Designing an antibody Fv against a HIT domain-containing protein

This site on a bacterial HIT domain-containing protein mixes charged side chains with oily ones, many of them on loops. A binder has to cover the nonpolar surface while giving partners to any polar groups it shields from water.

Target sequence: MEDCIFCRIIKREIPAEIEKETENLLVFKDRSPKAPIHLLLVPKTHYRDITVADGKVWEEIRQVSSKIAKEKNLKGFRLVHNAGEAAIVPHMHVHLLAEIKADREV

Starting Fv: VH: EVQLVQSGAEVKKPGASVKVSCKASGYIVSNYATHWVRQAPGQGLEWIGGIWIYFGVKVYRRKFQGRVTMTADTSTSTVYMELSSLRSEDTAVYYCARKNKRGALDVWGQGTLVTVSS VL: DVQVTQSPSSLSASVGDRVTITCRSSQSLLNSRGTNALSWYLHKPGKAPQLLIYEASNRASGVPDRFSGSGSGTDFTLTISSLQPEDFATYYCMQSYDFKLTFGQGTKVEIK

Predicted complex (target, then binder):
Amino acid sequence: MEDCIFCRIIKREIPAEIEKETENLLVFKDRSPKAPIHLLLVPKTHYRDITVADGKVWEEIRQVSSKIAKEKNLKGFRLVHNAGEAAIVPHMHVHLLAEIKADREV
Amino acid sequence: EVQLVQSGAEVKKPGASVKVSCKASGYIVSNYATHWVRQAPGQGLEWIGGIWIYFGVKVYRRKFQGRVTMTADTSTSTVYMELSSLRSEDTAVYYCARKNKRGALDVWGQGTLVTVSS
Amino acid sequence: DVQVTQSPSSLSASVGDRVTITCRSSQSLLNSRGTNALSWYLHKPGKAPQLLIYEASNRASGVPDRFSGSGSGTDFTLTISSLQPEDFATYYCMQSYDFKLTFGQGTKVEIK
Repeated sequence: MEDCIFCRIIKREIPAEIEKETENLLVFKDRSPKAPIHLLLVPKTHYRDITVADGKVWEEIRQVSSKIAKEKNLKGFRLVHNAGEAAIVPHMHVHLLAEIKADREV
Repeated sequence: EVQLVQSGAEVKKPGASVKVSCKASGYIVSNYATHWVRQAPGQGLEWIGGIWIYFGVKVYRRKFQGRVTMTADTSTSTVYMELSSLRSEDTAVYYCARKNKRGALDVWGQGTLVTVSS
Repeated sequence: DVQVTQSPSSLSASVGDRVTITCRSSQSLLNSRGTNALSWYLHKPGKAPQLLIYEASNRASGVPDRFSGSGSGTDFTLTISSLQPEDFATYYCMQSYDFKLTFGQGTKVEIK
């Protein structure tokens, strides 16, 4: 069993509040939310980050995040990907932050 | 600078408990797993368990299951390891260490000698 | 659980010698990210362990060039190209393939 927290969540070995699941993605709530809506879009395949991921994965994240925004009637949101040492977990994930204002610092 | 500072040496009787503290500075302690490793006299390094506060994950070596508890206080950046039902073979130097993003223990505390004697 | 075994348990060498220590894992440590989850440590009595090598072959910051690591999968090697007096210590490999960590039994390097 690899030492990856997100892989363990995907396999349901660690609990998470799952929002949505597709063939290639698991979407769940961040345990330390930084916005009223804070979701993690996580590929089921362990890519360390965007620099090694299949381009189809990025496109699926775009499509699923757009679908979530429509389903939740989000008026605005931010997508954030931290690559390399900027990431807490070295398993590709995209933060979706919503119910935020335009003056939120980048 | 990044460092881990541990509580001082302890002398205990068999059957007692010990709680060792490990204070982190220079980084956000919840963003990394903290592991505990001991070395008994004449023995090698032995992993006891680890805690990753951000994820609420605690994993203990099977040998210590039921006797060890790892906790944290993020407001003081401190991780604790408590070992109960002490035996003479628990006499060791106990280390805390941070596991970095590359899977290595890159920062170590100075060690805490725990002596268990009748 | 993943086991790692070091060889030799101890050795004696002279200053300037090339020293080789091996570590073998009960399973492959090559993870799905393409890295080997194996690290090497130096430990002297009365001091905390010190990281030397991570991901099988990368030197940690401040570690002299005479230390190198190699190997992949199940077989790994730490090499000290020219042993110095300060290298008298016990050396450990450690697997971090899963959250449970395992140390090798250690190799004590003594200077003749």

All structures and outcomes here are computed rather than measured, with each effect judged by comparing modelled interfaces. Binder residues are marked VH or VL, and numbering runs sequentially along each chain, not by an antibody scheme. Each round makes substitutions in the working design, the best so far, and is compared with it.

1. VL Y97, in CDR-L3, lies against target M1 and E2 and shares a backbone hydrogen bond with D3. What is the net effect of VL Y97->R on binding? Prediction: a net loss, so tyrosine stays. The variant has no reliable pose, but nearby acids are apparently not enough to make arginine useful in this design.

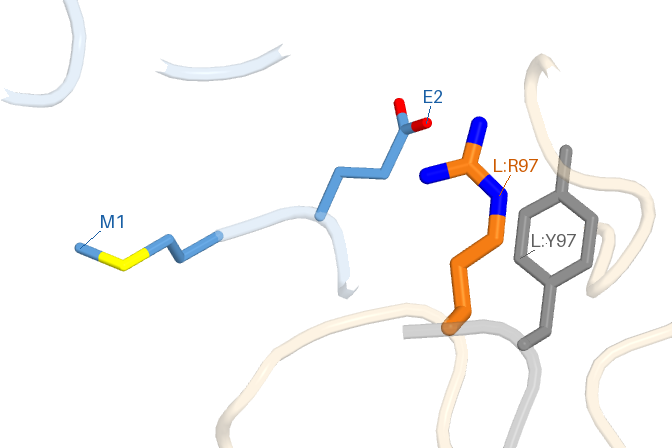
VL Y97->R beside target M1 and E2, with the old side chain gray, the new one orange and target residues blue. In every panel, a dashed line is a polar contact in that particular model; the description keeps to bonds found in a majority of the models.

2. VH W52, in CDR-H2, rests on target I5, while VL S32, in CDR-L1, hydrogen-bonds to target E2 through backbone and side chain. Would dropping VH W52->E/VL S32->N mean missing a better binder? Prediction: no, drop it; binding declines. The pose is uncertain. A charge beside oily I5 could be costly, though either substitution may be responsible.

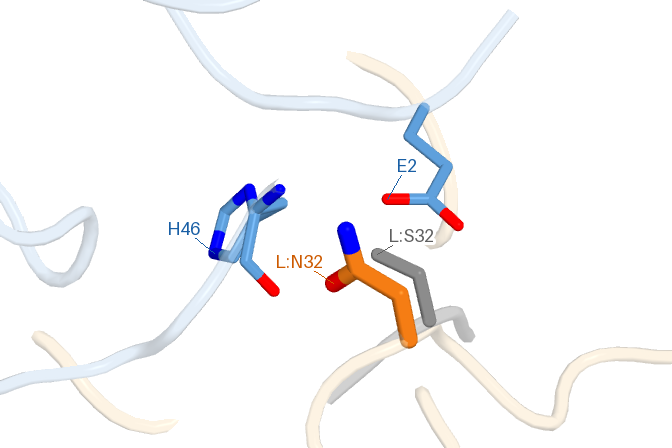
VL S32->N, laid onto the earlier design's pose, with target E2 and H46.

3. VL S32->Y moves the hydroxyl that bonds to target E2 onto a large ring. Is binding preserved? Prediction: no, it is reduced, and serine stays. The new contacts are unresolved, but the ring may carry the hydroxyl too far out to keep that bond.

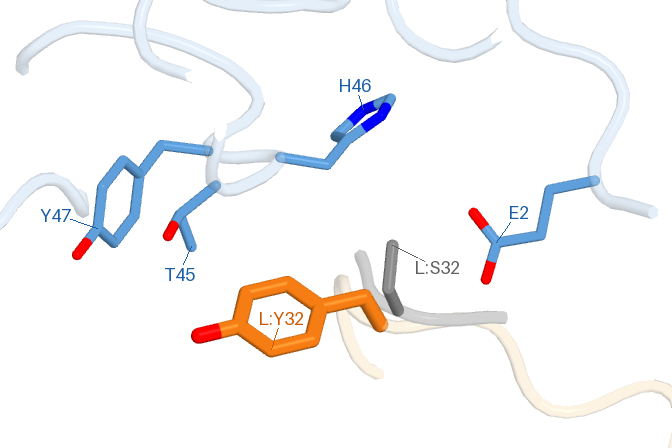
VL S32->Y, laid onto the earlier design's pose, with target E2, T45, H46 and Y47.

4. VH F55, in CDR-H2, nestles against target I5, F6 and V89, and its backbone bonds to R31. VL D98, in CDR-L3, grazes target M1, D3 and R8. Would binding suffer with VH F55->Y/VL D98->N? Prediction: yes, it would, so neither is kept. No dependable pose emerges. A hydroxyl may sit poorly among nonpolar residues, but the lost charge could also matter.

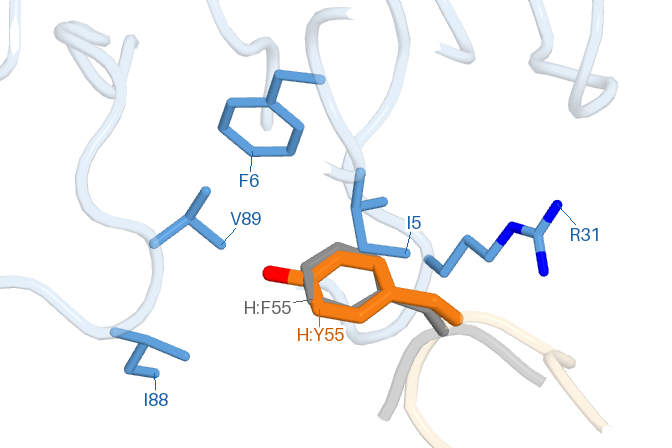
VH F55->Y with target I5, F6, R31, I88 and V89.

5. VH K101, in CDR-H3, leans on target I88 and hydrogen-bonds to its backbone. Is VH K101->R likely to make the binder stickier? Prediction: no, likely less sticky, so lysine remains. The variant cannot be placed confidently. Since the charge is unchanged, arginine's broader tip may be the difficulty.

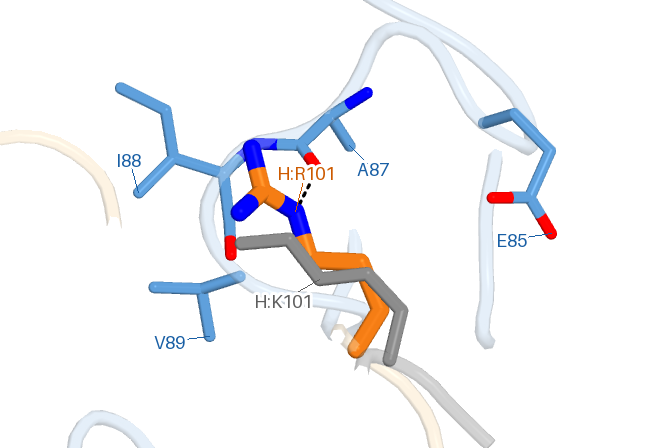
VH K101->R with target E85, A87, I88 and V89.

6. VL S96, in CDR-L3, only brushes target D3. What is the net effect of VL S96->F? Prediction: essentially none, and the working design stands. Phenylalanine makes equally faint contact with D3, suggesting that the extra bulk finds little target surface to cover.

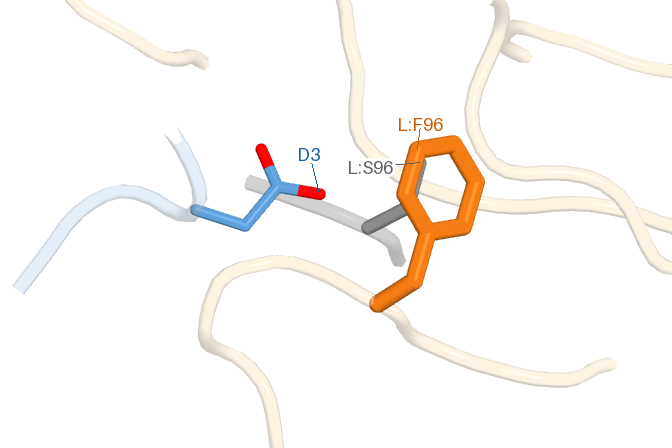
VL S96->F beside target D3.

7. VL S32->R/VL Y97->R replaces both the serine bonded to target E2 and the tyrosine covering M1 and E2. Would skipping this pair mean missing a better binder? Prediction: no, skip it; binding declines. With no trustworthy pose, one can only infer that the added positive charge fails to repay the contacts it disturbs.

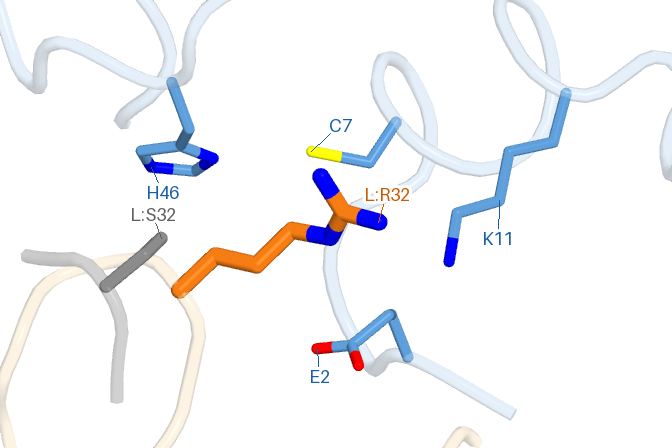
VL S32->R with target E2, C7, K11 and H46.

8. VH A33, in CDR-H1, has no consistent target contact, and VL F99, in CDR-L3, rests on target D3. Is binding preserved with VH A33->W/VL F99->L? Prediction: preserved and improved, so both enter the working design. The tryptophan reaches target I5, the leucine touches D3 and R8, and VH Y54 settles against target D30. Better coverage of the surface is a plausible reason, though neither substitution can be credited alone.

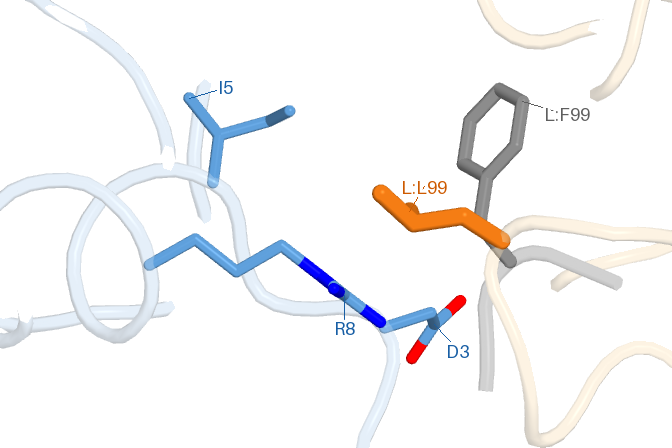
VL F99->L with target D3, I5 and R8.

9. VH Y54, in CDR-H2, touches target D30, S32 and I88, hydrogen-bonding to D30 and, through its backbone, to target S32. VL S32 still bonds to target E2. Would binding suffer with VH Y54->F/VL S32->R? Prediction: yes, severely, and the pair is discarded. The pose is unresolved, but removing a bonding hydroxyl from each chain may loosen two parts of the interface at once.

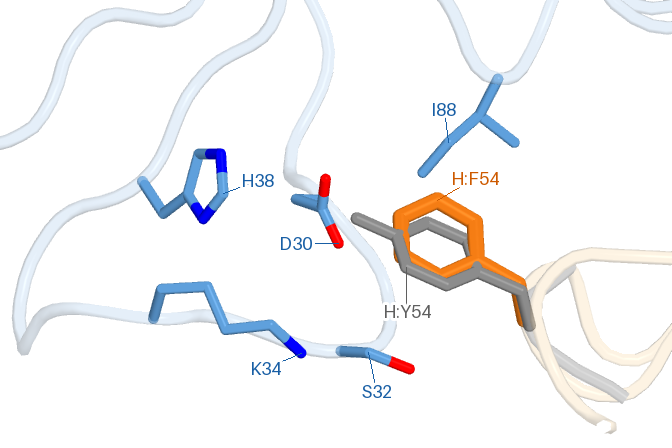
VH Y54->F with target D30, S32, K34, H38 and I88.

10. VL S32->R alone swaps the small partner of target E2 for a long, positive one. Is it likely to make the binder stickier? Prediction: no, likely less sticky, so serine stays. No reliable pose shows why. The loss is milder than in round 9, suggesting that VH Y54->F added to the harm there.

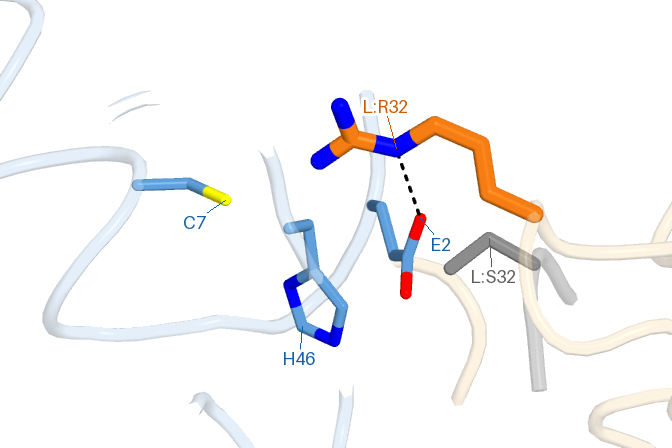
VL S32->R with target E2, C7 and H46.

11. VL Y97 still covers target M1 and E2, with a backbone bond to D3. What is the net effect of VL Y97->E? Prediction: a large loss in binding, so it is not kept. The glutamate's placement is uncertain, but repulsion from target E2 and D3 is a likely contributor.

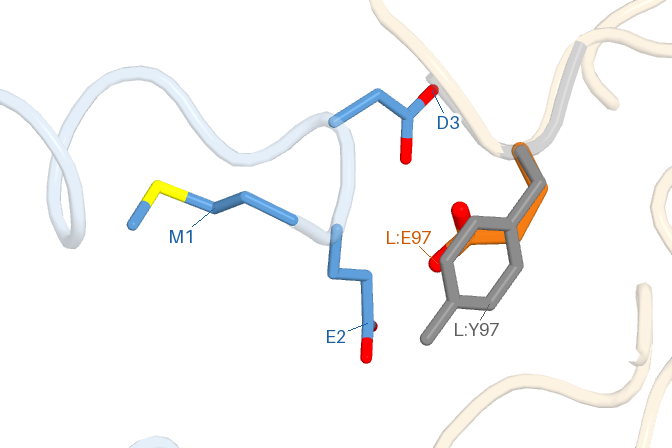
VL Y97->E, laid onto the earlier design's pose, with target M1, E2 and D3.

12. VH W52 now contacts target I5 and V89. Would dropping VH W52->L mean missing a better binder? Prediction: yes, keep it; it binds better. Leucine lies against target I88, VH F55 reaches target L40, and VL R33 meets target R48. Meanwhile VL N31 leaves target E2, and VL D98 loses a salt bridge to target R8. A smaller side chain that remains nonpolar may let the loops settle better now that VH W33 supplies bulk.

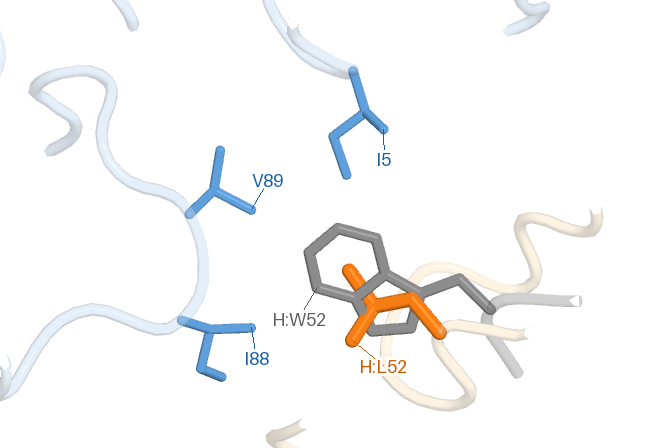
VH W52->L with target I5, I88 and V89.

13. VL D98 now sits near the like charge of target D3. VL L99 touches target D3, I5 and R8, with a backbone bond to D3. Is binding preserved with VL D98->H/VL L99->W? Prediction: yes, essentially preserved, and the working design is unchanged. Histidine skims target M1 and D3, tryptophan keeps leucine's contacts and adds C4, and VL Y97 engages target M1. These gains may be offset as VH Y54 loses its bond to target S32 and VH F55 leaves target L40.

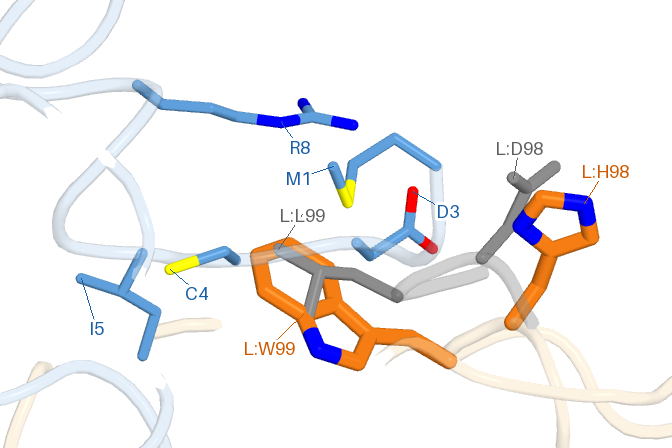
VL D98->H/VL L99->W with target M1, D3, C4, I5 and R8.

14. In the working design, VL Y97 now rests only on target E2. If VL Y97->R were made here, would binding suffer? Prediction: no, it would improve, and arginine is carried forward. It lies along target M1 and makes a salt bridge and a backbone bond with D3. VL V2 and Q27 also meet target M1, and VL D98 bonds to the backbone of target E2, although VH R102 loses its salt bridge to target E85. The same substitution lost in round 1, so the intervening changes probably gave arginine a better approach to D3.

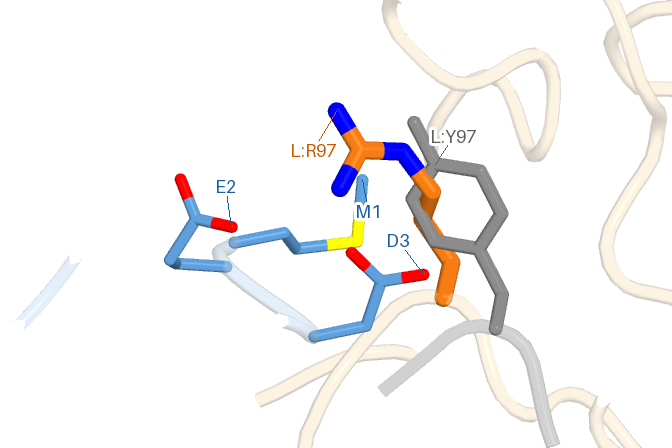
VL Y97->R with target M1, E2 and D3.

15. VH N31, in CDR-H1, touches target I88, while VL S32 now merely grazes target H46. Is VH N31->K/VL S32->R likely to make the binder stickier? Prediction: yes, likely stickier, and both are kept. Lysine stays on I88, and arginine forms salt bridges with target E2 and D3 while resting on H46. VH W33 and L52 regain contact with target I5 and I88 respectively. VH I53 takes over the backbone bond to target S32 from VH Y54, which also leaves target D30. Unlike in round 10, the serine had no bonds to give up, which may explain the reversal, though the lysine could share the credit.

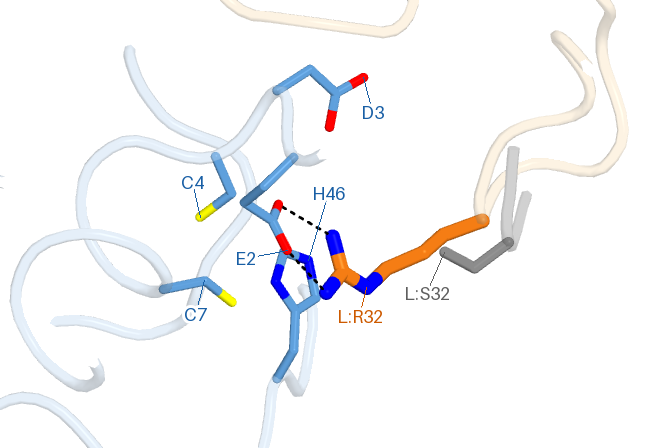
VL S32->R, with the old binder laid onto the new pose, beside target E2, D3, C4, C7 and H46.

16. VL R97 touches target M1 and pairs with the charge of D3. What is the net effect of VL R97->Y? Prediction: a net loss in binding, so arginine stays. Tyrosine recovers its original contacts, and VL R32 engages target E2 more fully. However, the salt bridge from position 97 disappears, and VL V2, Q27 and D98 all leave target M1, which probably outweighs those gains.

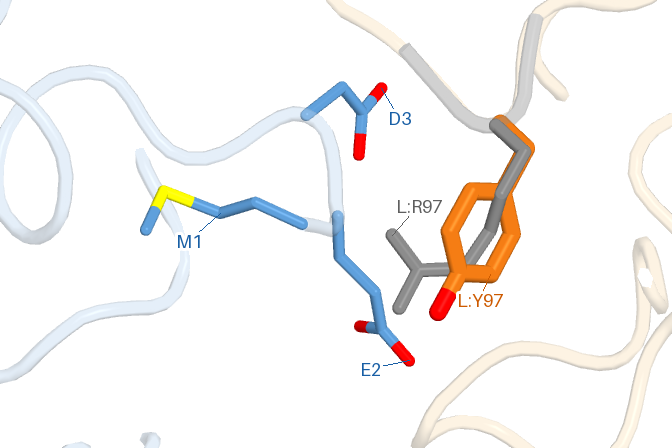
VL R97->Y with target M1, E2 and D3.

17. VL D98 now touches target M1, bonds to the backbone of E2 and forms a salt bridge with R8. Would dropping VL D98->G mean missing a better binder? Prediction: no, drop it; binding falls sharply. Glycine scarcely reaches the target, VL R97 loses its salt bridge to target D3, and VL L99 loses a backbone bond to target E2. Aspartate may hold this loop in position, whereas flexible glycine lets it slip.

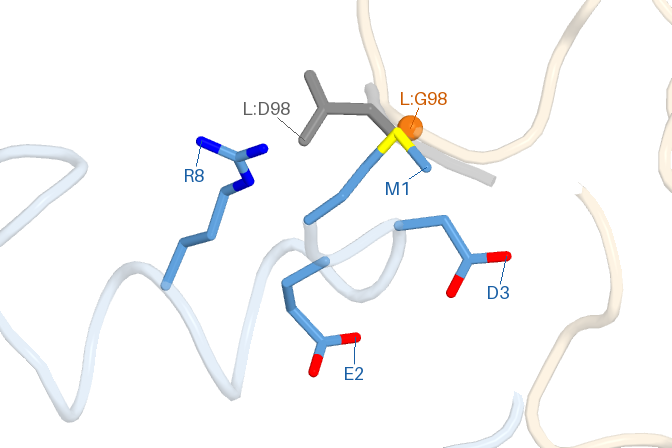
VL D98->G with target M1, E2, D3 and R8.

The best design overall comes from round 15 and carries VH N31->K/A33->W/W52->L and VL S32->R/Y97->R/F99->L. It is predicted to bind far better than the starting Fv, and its interface is modelled with confidence.

Final Fv: VH: EVQLVQSGAEVKKPGASVKVSCKASGYIVSKYWTHWVRQAPGQGLEWIGGILIYFGVKVYRRKFQGRVTMTADTSTSTVYMELSSLRSEDTAVYYCARKNKRGALDVWGQGTLVTVSS VL: DVQVTQSPSSLSASVGDRVTITCRSSQSLLNRRGTNALSWYLHKPGKAPQLLIYEASNRASGVPDRFSGSGSGTDFTLTISSLQPEDFATYYCMQSRDLKLTFGQGTKVEIK

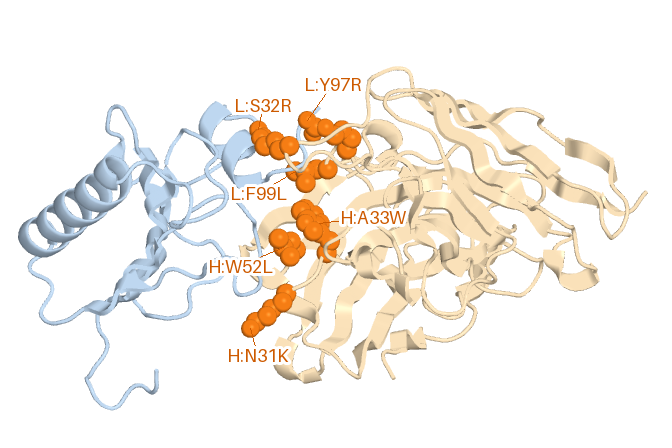
The whole final complex, with the target pale blue, the binder pale orange and side chains that differ from the start as orange spheres.

The predictions favor a binder that meets the target's oily surface with VH. A phenylalanine at VH 55 contacts target I5, F6, L40, I88, V89, H93 and H95. Around it, VH W33 and V57 cover target I5, while VH K31, Y54 and a modestly sized nonpolar residue, L52, cover target I88. The CDR-H2 backbone adds hydrogen bonds to target R31, S32 and K34.

At the target's N-terminus, the predictions favor matched charges from VL: arginine at 32 for target E2 and D3, arginine at 97 for D3, and aspartate at 98 for R8, with a nonpolar residue at 99 alongside. Both arginines depend on context, appearing in improved designs only after the residues they replaced had lost hydrogen bonds to the target.

The predictions argue most strongly against glutamate at VL 97 and glycine at VL 98, and also against arginine at VH 101 or enlarging VL S32 while it still bonds to target E2. Glutamate at VH 52, phenylalanine at VH 54 and tyrosine at VH 55 deserve caution too, though each was tried only alongside another substitution.